Designing a nanobody against the small subunit of nitrite reductase

How does a binder grip a surface where charged side chains lie among hydrophobic ones? It must cover the nonpolar parts without stranding a charge away from water or a partner. This site poses that problem across loops, strands and a helix of the small subunit of nitrite reductase [NAD(P)H] from Gammaproteobacteria. Every structure here, and every gain, loss or lack of change, is computed rather than measured.

Target sequence: MTTTTNKAWRTICKATELVKDSGISALIANSAGEDEQIAIFHIPNSEEKIYAVGNYDPIGQANVLYRGLVGCIDDEPVVSSPLYKQHYSLKTGRCLQEDQTIAVYDIRIENEQVQLFY

Starting nanobody: QVQLQESGGGLVQAGGSLRLSCTTSGFTVSSSLNSWFRQAPGEEREFVGAIVVEIGITDYADSVKGRFTISRDNAKNTFYLQMNSLKTEDTAVYYCAAIDLEEPDFGEEREYWGQGTQVTVSS

In silico complex, binder last:
């Protein structure tokens, strides 16, 4: 059986690997030892500047959210799925059009490193 | 082996037009997410636009909306970026990219990139 790992801030990549106003994908292992794909968005002109959500689009059933179009709706930073144009809040993970939610992760840039809490 | 190859770059005067092509081999473009990116010297790579083949939806960055159009020709396994009303700030290396949506696999990334083609817009 998989052992439970303690959550910690873990380095994903260097900040120079981010893509402006778009996303990158990363693979992490969750506490159950299963792989999860996350999408990390760098939006320099936003309040939080960097966001992390699940990469799987539950409506489109594909790992594509990192290629969605970022924007702002009613002061809420969102990513729009490239498949069906659903808007997911980058802060909360809630879909604005339907009763669906994606995971949201704590993320930061520390000493030129992108770090995810998981 | 999957390959993407951009073509159609070159020198063009501001206000002019240029069409870039991205020819794919090694997978079926009819079920793919196809994207264009660009990178100017000293800058981050930035999103230009994308097309989702099965539903025909396109997205564009604000800086190119109304001037650039993405289309595809499934019979030729090729997708295009039509660039109109070009500006000097459009000068960059343009890259095509594709994700094969027919092989969704948790934990596996299947994004493919071309080598890039230079577009230079002179004033």
């Amino acid at each position: 059986m998989t052992t439970t790992t303690n959550k910690a801030w873990r380095t994903i990549c260097k900040a120079t690997e981010l893509v402006k106003d778009s996303g990158i994908s990363a693979l992490i292992a969750n506490s159950a030892g299963e792989d999860e794909q996350i999408a990390i968005f760098h939006i320099p002109n936003s309040e939080e500047k960097i966001y992390a959500v699940g990469n799987y689009d539950p409506i489109g059933q594909a790992n594509v959210l990192y290629r969605g179009l970022v924007g702002c709706i009613d002061d809420e930073p969102v990513v729009s799925s490239p498949l069906y144009k659903q808007h997911y809040s980058l802060k909360t993970g809630r879909c604005l059009q339907e009763d669906q939610t994606i995971a949201v992760y704590d993320i930061r840039i520390e000493n030129e490193q992108v770090q995810l809490f998981y | 082996q999957v390959q993407l190859q951009e073509s159609g770059g070159g020198l063009v005067q501001a206000g002019g037009s240029l069409r870039l092509s991205c020819t794919t081999s090694g997978f079926t473009v009819s079920s793919s997410l196809n994207s264009w990116f660009r990178q100017a010297p000293g800058e981050e790579r930035e999103f230009v636009g994308a097309i989702v083949v099965e539903i025909g939806i396109t997205d564009y960055a604000d800086s190119v909306k109304g001037r650039f159009t993405i289309s595809r020709d499934n019979a030729k396994n090729t997708f295009y970026l039509q660039m109109n009303s070009l500006k000097t700030e459009d000068t960059a290396v343009y890259y095509c990219a594709a994700i094969d949506l027919e092989e969704p696999d948790f934990g596996e990334e299947r994004e493919y990139w071309g080598q890039g083609t230079q577009v230079t817009v002179s004033s």

Numbering runs sequentially along each chain and follows no antibody scheme. All edits are to the binder, and each design is built on and compared with the best so far, called the working design.

What follows from Ile99Tyr+Glu109Tyr+Glu111Gln in CDR3? Ile99 and Glu111 rest on target Tyr66, Glu111 forms a salt bridge with target Arg67, and Glu109 has no steady partner. The combination is predicted to be damaging. No reliable pose emerges, so crowding at 99 and loss of the charge pair are only possible causes.

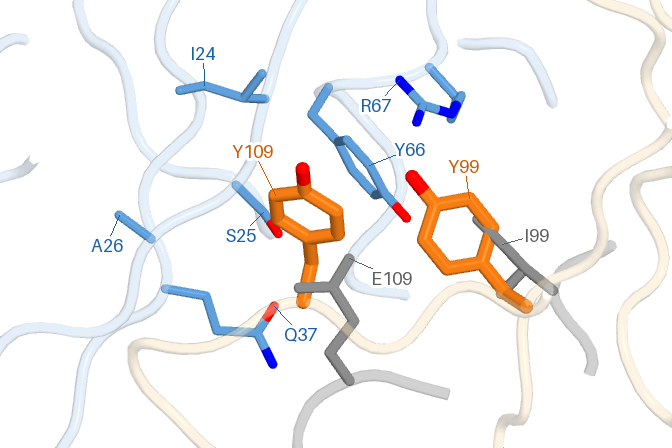
Glu109Tyr+Ile99Tyr is overlaid on the earlier pose, with old side chains gray, new ones orange, and target residues including Tyr66 and Arg67 blue. Here and below, any dashes link polar atoms that lie close in one sampled model; the text counts only contacts that most of the models share.

How does Ile57Trp+Leu101Trp fare? Ile57 in CDR2 lies against target Lys85, while Leu101 in CDR3 grazes target Val64 and Leu83. These edits are expected to hurt. The new contacts are uncertain, but the indole rings may need more room than these positions offer.

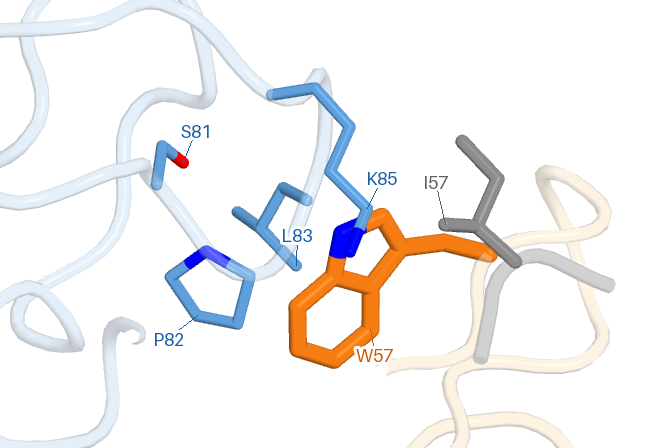
Ile57Trp is overlaid on the earlier pose near target Leu83 and Lys85.

What about Val52Trp+Ile99Gln? Val52 in CDR2 meets target Pro82 and Leu83, and Ile99 meets target Tyr66. The prediction is that the pair is damaging. The binder cannot be placed with confidence; excess bulk at 52 or added polarity at 99 could be responsible.

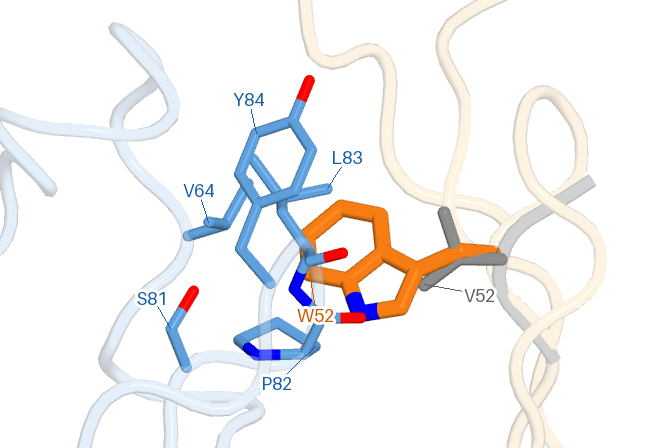
Val52Trp is superimposed on the earlier pose beside target Pro82 and Leu83.

What does Ile57Leu+Ile99Leu+Phe106Pro do? Ile57 contacts target Lys85, Ile99 contacts target Tyr66, and Phe106 in CDR3 brushes target Gln37 and Asn63. This set is predicted to be strongly advantageous and becomes the working design. Both leucines keep the old partners, and Pro106 just reaches target Gln37, so the contacts alone do not explain the gain. Leucine branches farther from the backbone than isoleucine and may fit more comfortably, while proline may restrain the loop.

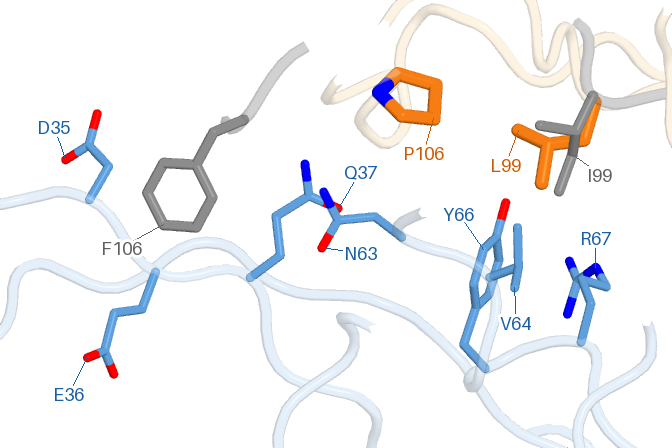
Ile99Leu+Phe106Pro appears with target Gln37, Asn63 and Tyr66.

What is the effect of Leu57Gln+Pro104Ser+Asp105Tyr? Leu57 leans on target Lys85, while in CDR3 Pro104 skims target Ala62 and Asn63, and Asp105 skims target Gln37. The edits are expected to hurt badly. With no dependable pose, one can only suggest a weakened nonpolar contact at 57 or an altered loop shape.

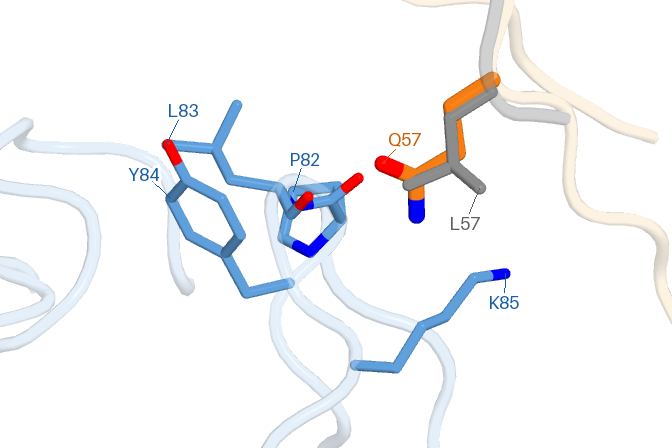
Leu57Gln is laid over the earlier pose near target Tyr84 and Lys85.

Where does Thr58Asp+Leu99Thr lead? Thr58 in CDR2 lightly touches target Lys85, and Leu99 sits against target Tyr66. It is predicted to be very damaging. No clear pose supports a new charge pair with the lysine, and the smaller, polar threonine may cover the tyrosine poorly.

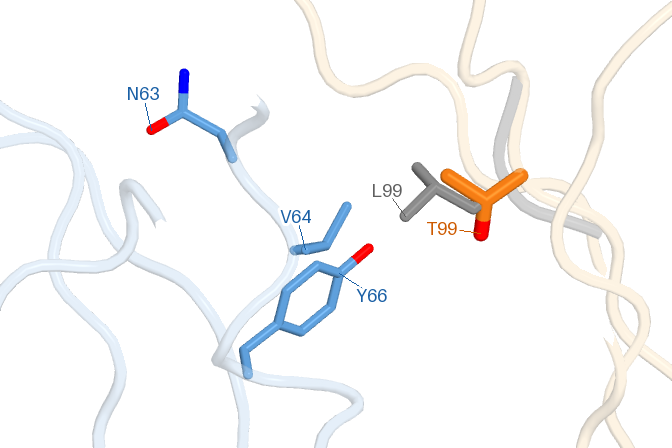
Leu99Thr is overlaid on the earlier pose beside target Val64 and Tyr66.

How does Leu33Trp+Leu57Ile+Leu99Ile compare? Leu33 in CDR1 lies against target Arg67 and Pro82, while Leu57 and Leu99 meet target Lys85 and Tyr66, respectively. Together the edits are expected to hurt greatly. The binder's placement is unresolved. Tryptophan may crowd its neighbours, but its effect is entangled with that of the restored isoleucines.

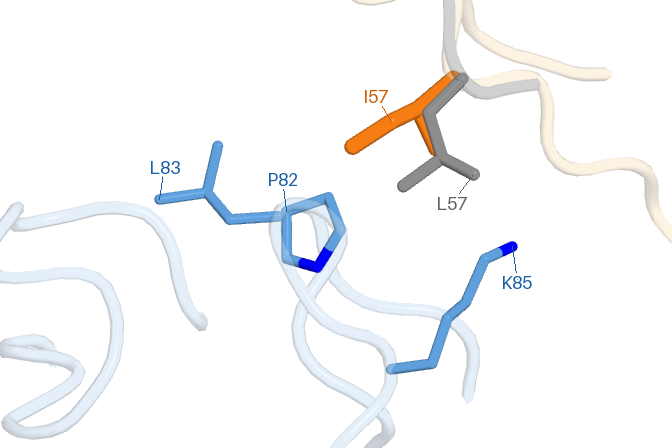
Leu57Ile is superimposed on the earlier pose near target Pro82, Leu83 and Lys85.

What happens with Leu57Ile+Leu99Ile alone, changing just the side chains on target Lys85 and Tyr66? This too is predicted to be severely damaging. The isoleucines keep those partners, and Ile99 even adds target Arg67. Since Pro106 stays in place, at least one leucine matters, probably through shape, as the two amino acids are isomers.

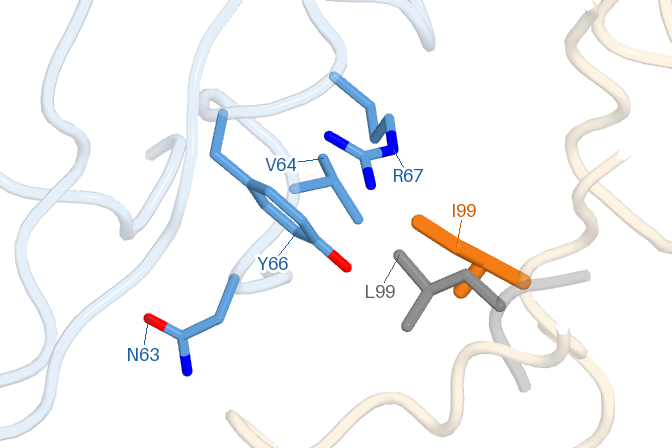
Leu99Ile is shown with target Val64, Tyr66 and Arg67.

Does Ile55Phe+Leu57Gln help or hurt? Ile55 in CDR2 grazes target Leu83, and Leu57 rests on target Lys85. The pair is expected to hurt considerably and gives no trustworthy pose. Gln57 has now appeared in two losing designs, which casts suspicion on it without isolating it.

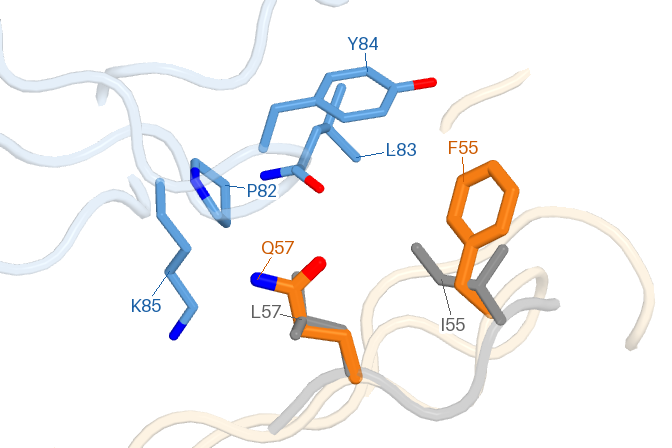
Leu57Gln+Ile55Phe is laid over the earlier pose beside target Leu83 and Lys85.

What comes of Asp59Phe+Leu99Lys? Asp59 in CDR2 touches target Leu69 and forms a salt bridge with target Lys85, while Leu99 contacts target Tyr66. A heavily damaging effect is predicted. The new geometry is uncertain, but phenylalanine cannot keep the salt bridge, and Lys99 might be repelled by target Arg67.

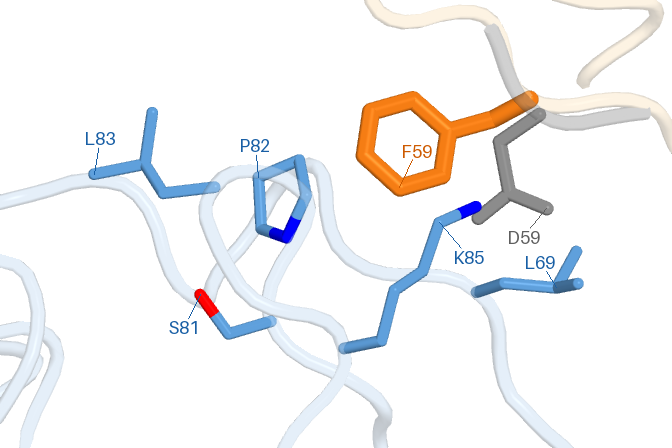
Asp59Phe is overlaid on the earlier pose near target Leu69 and Lys85.

How does the binder respond to Leu101Glu+Pro106Gly+Gly107Leu? In CDR3, Leu101 lies on target Val64, and Pro106 and Gly107 only brush target Gln37. The edits are expected to hurt a great deal. No convincing pose is found; a charge beside valine or a change in loop flexibility could account for the loss.

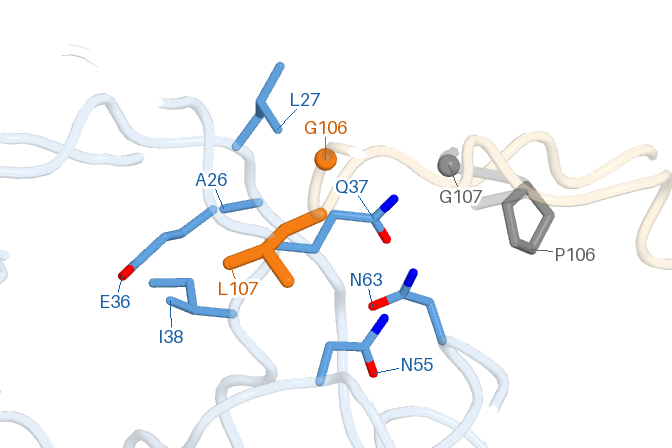
Gly107Leu+Pro106Gly is superimposed on the earlier pose near target Gln37 and Asn63.

What should one expect of Asp59Ser+Asp105Gly+Gly107Thr? Asp59 meets target Leu69 and pairs with target Lys85, while Asp105 and Gly107 skim target Gln37. The set is predicted to be damaging. Yet the Gly105 backbone hydrogen-bonds to target Gln37, Thr107 hydrogen-bonds to target Ser25 and rests against it and Tyr66, and binder Arg110 bonds to the backbone of target Asn63. Ser59 merely grazes the lysine, so the lost salt bridge and packing may outweigh these additions.

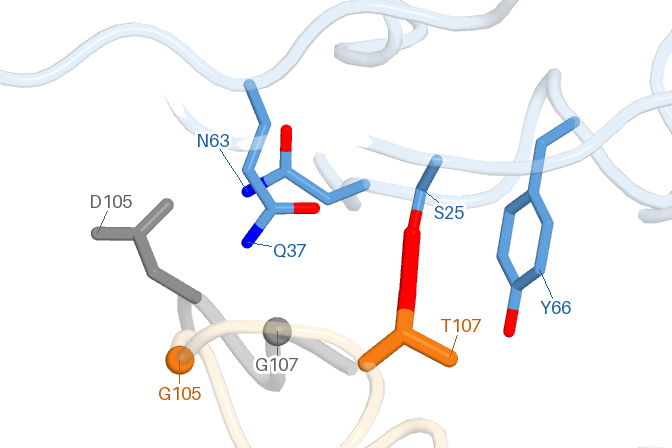
Gly107Thr+Asp105Gly appears with target Ser25, Gln37 and Tyr66.

What does Val52Ile+Pro106His bring? In the working design, Val52 only just reaches target Pro82 and Leu83, as Pro106 does target Gln37. The pair is expected to help, and both edits are carried forward. Ile52 settles against target Pro82, whereas His106 has no lasting contact. In the binder's framework, Glu46 gains packing and a salt bridge with target Lys20, and Phe47 gains a backbone-to-backbone hydrogen bond with it. The extra carbon at 52 may improve the seating, although neither edit is tested alone.

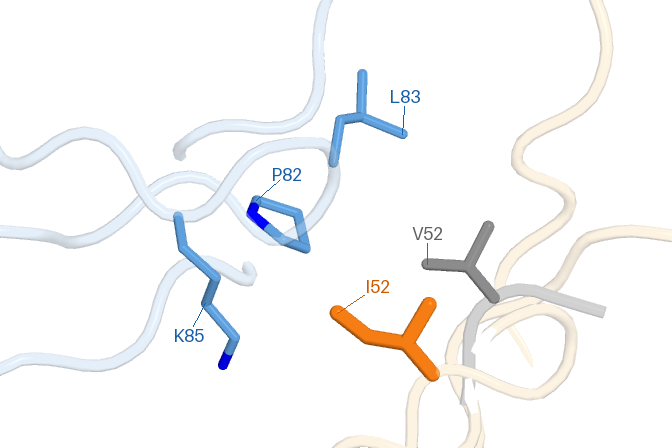
Val52Ile is shown beside target Pro82, Leu83 and Lys85.

What happens with Asp105Phe+Glu108Tyr, at CDR3 positions that now lack steady target contacts? It is predicted to be highly damaging. Neither ring finds a stable partner, the pose shifts, and the newly gained interactions of binder Glu46 and Phe47 with target Lys20 disappear. The acidic residues may matter indirectly, through loop shape or overall charge.

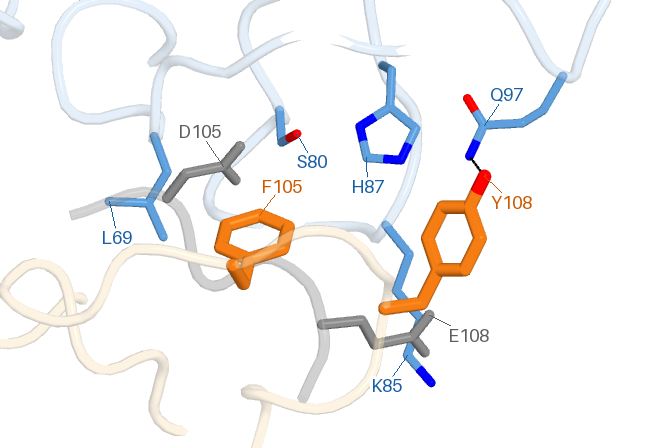
Glu108Tyr+Asp105Phe is shown with the old binder laid onto the new pose, along with target Leu69, Lys85 and His87.

And Gly107Ala+Glu108Leu+Glu109Phe? Gly107 brushes target Gln37 and Asn63, and neither glutamate holds a consistent contact. These edits are expected to hurt substantially. They leave the pose in doubt, perhaps because this stretch needs glycine's backbone freedom or accommodates large hydrophobic groups poorly.

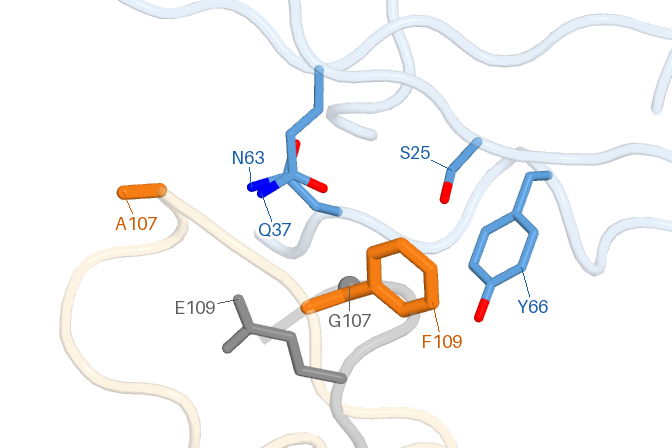
Glu109Phe+Gly107Ala appears with target Ser25, Gln37, Asn63 and Tyr66.

What results from exchanging isomers in Ile52Leu+Leu99Ile? Ile52 rests on target Pro82, and Leu99 now rests on target Arg67. The exchange is predicted to be very damaging. Leu52 moves to target Leu83, and Ile99 touches target Tyr66 and Arg67. Binder Asp59 regains its salt bridge with target Lys85, while binder Glu46 loses its own with target Lys20. The position of a branch may thus influence how the whole binder sits.

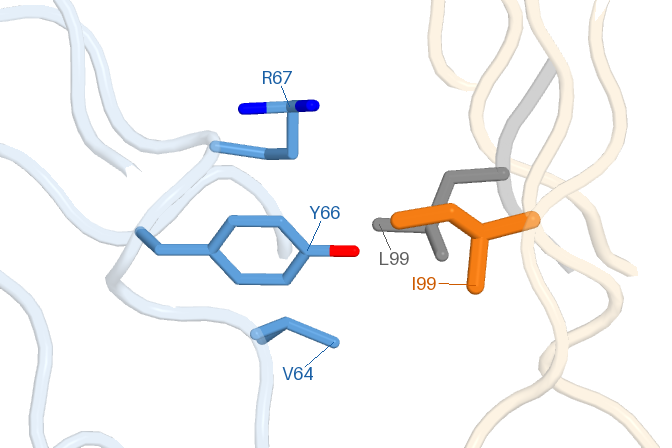
Leu99Ile is drawn beside target Val64, Tyr66 and Arg67.

How does Leu101Val+Glu108Ala turn out? Leu101 currently lies against target Leu83, and Glu108 has no regular partner. The pair is predicted to be advantageous and enters the working design. Val101 keeps that contact, Ala108 stays unengaged, and binder Glu109 comes to rest on target Val64. Smaller side chains may let the loop settle closer, though the credit cannot be divided between them.

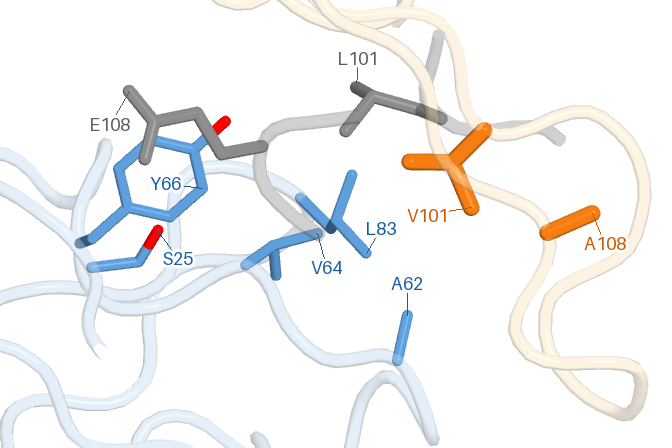
Leu101Val+Glu108Ala is shown with target Val64, Tyr66 and Leu83.

What does Leu33Tyr+Ile55Asp do? Leu33 meets target Arg67 and Pro82, and Ile55 now leans on target Lys85. The edits are expected to hurt. Tyr33 keeps both partners and adds a hydrogen bond to the arginine's backbone, but Asp55 has no steady contact, and binder Phe47 loses target Asp21. Position 55 may be better placed to touch the lysine's hydrocarbon stem than its charged tip, or the tyrosine may disturb the fit.

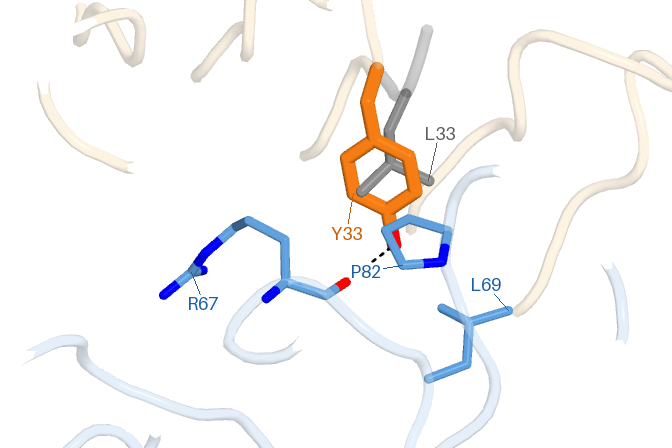
Leu33Tyr appears beside target Arg67, Leu69 and Pro82.

The best design overall carries Val52Ile+Ile57Leu+Ile99Leu+Leu101Val+Phe106His+Glu108Ala. Relative to the start, these edits are predicted to be strongly advantageous, and the interface is modelled with confidence.

Final sequence: QVQLQESGGGLVQAGGSLRLSCTTSGFTVSSSLNSWFRQAPGEEREFVGAIIVEIGLTDYADSVKGRFTISRDNAKNTFYLQMNSLKTEDTAVYYCAALDVEEPDHGAEREYWGQGTQVTVSS

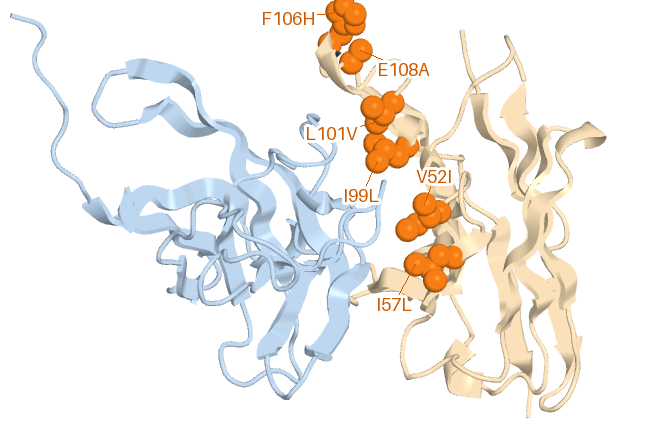
The whole final complex shows the target in pale blue, the binder in pale orange, and side chains that differ from the start as orange spheres.

For this target, the predictions favor aliphatic side chains of moderate size and particular shape. Binder Leu33 covers target Arg67 and Pro82, while binder Ile52 meets target Leu69, Pro82 and Leu83. Binder Leu99 lies on target Val64 and Arg67, Val101 on target Leu83, and Ile55 on target Lys85. Leucines at binder positions 57 and 99 are preferred as a pair over isoleucines, although Leu57 is not among the final contacts.

Around these, the predictions favor keeping acidic and aromatic partners. Binder Glu111 pairs with target Arg67 and hydrogen-bonds to target Tyr66, while binder Asp59 touches target Leu69 and binder Glu109 touches target Asn63 and Val64. The framework, which no edit tests, holds target Lys20 through a salt bridge from Glu46 and hydrogen bonds from Glu44, Arg45 and Phe47 to the lysine's backbone. Binder Phe37 covers target Val19 and Arg67, and binder Phe47 covers target Asp21 and Leu69.

The predictions disfavor designs that add large aromatic rings, make the aliphatic contacts polar, or replace the acids of CDR3 with bulky hydrophobic residues. Because the edits come in groups, these are patterns rather than rules for single positions. Across them, a close fit appears to count for more than an extra hydrogen bond gained while existing contacts are lost.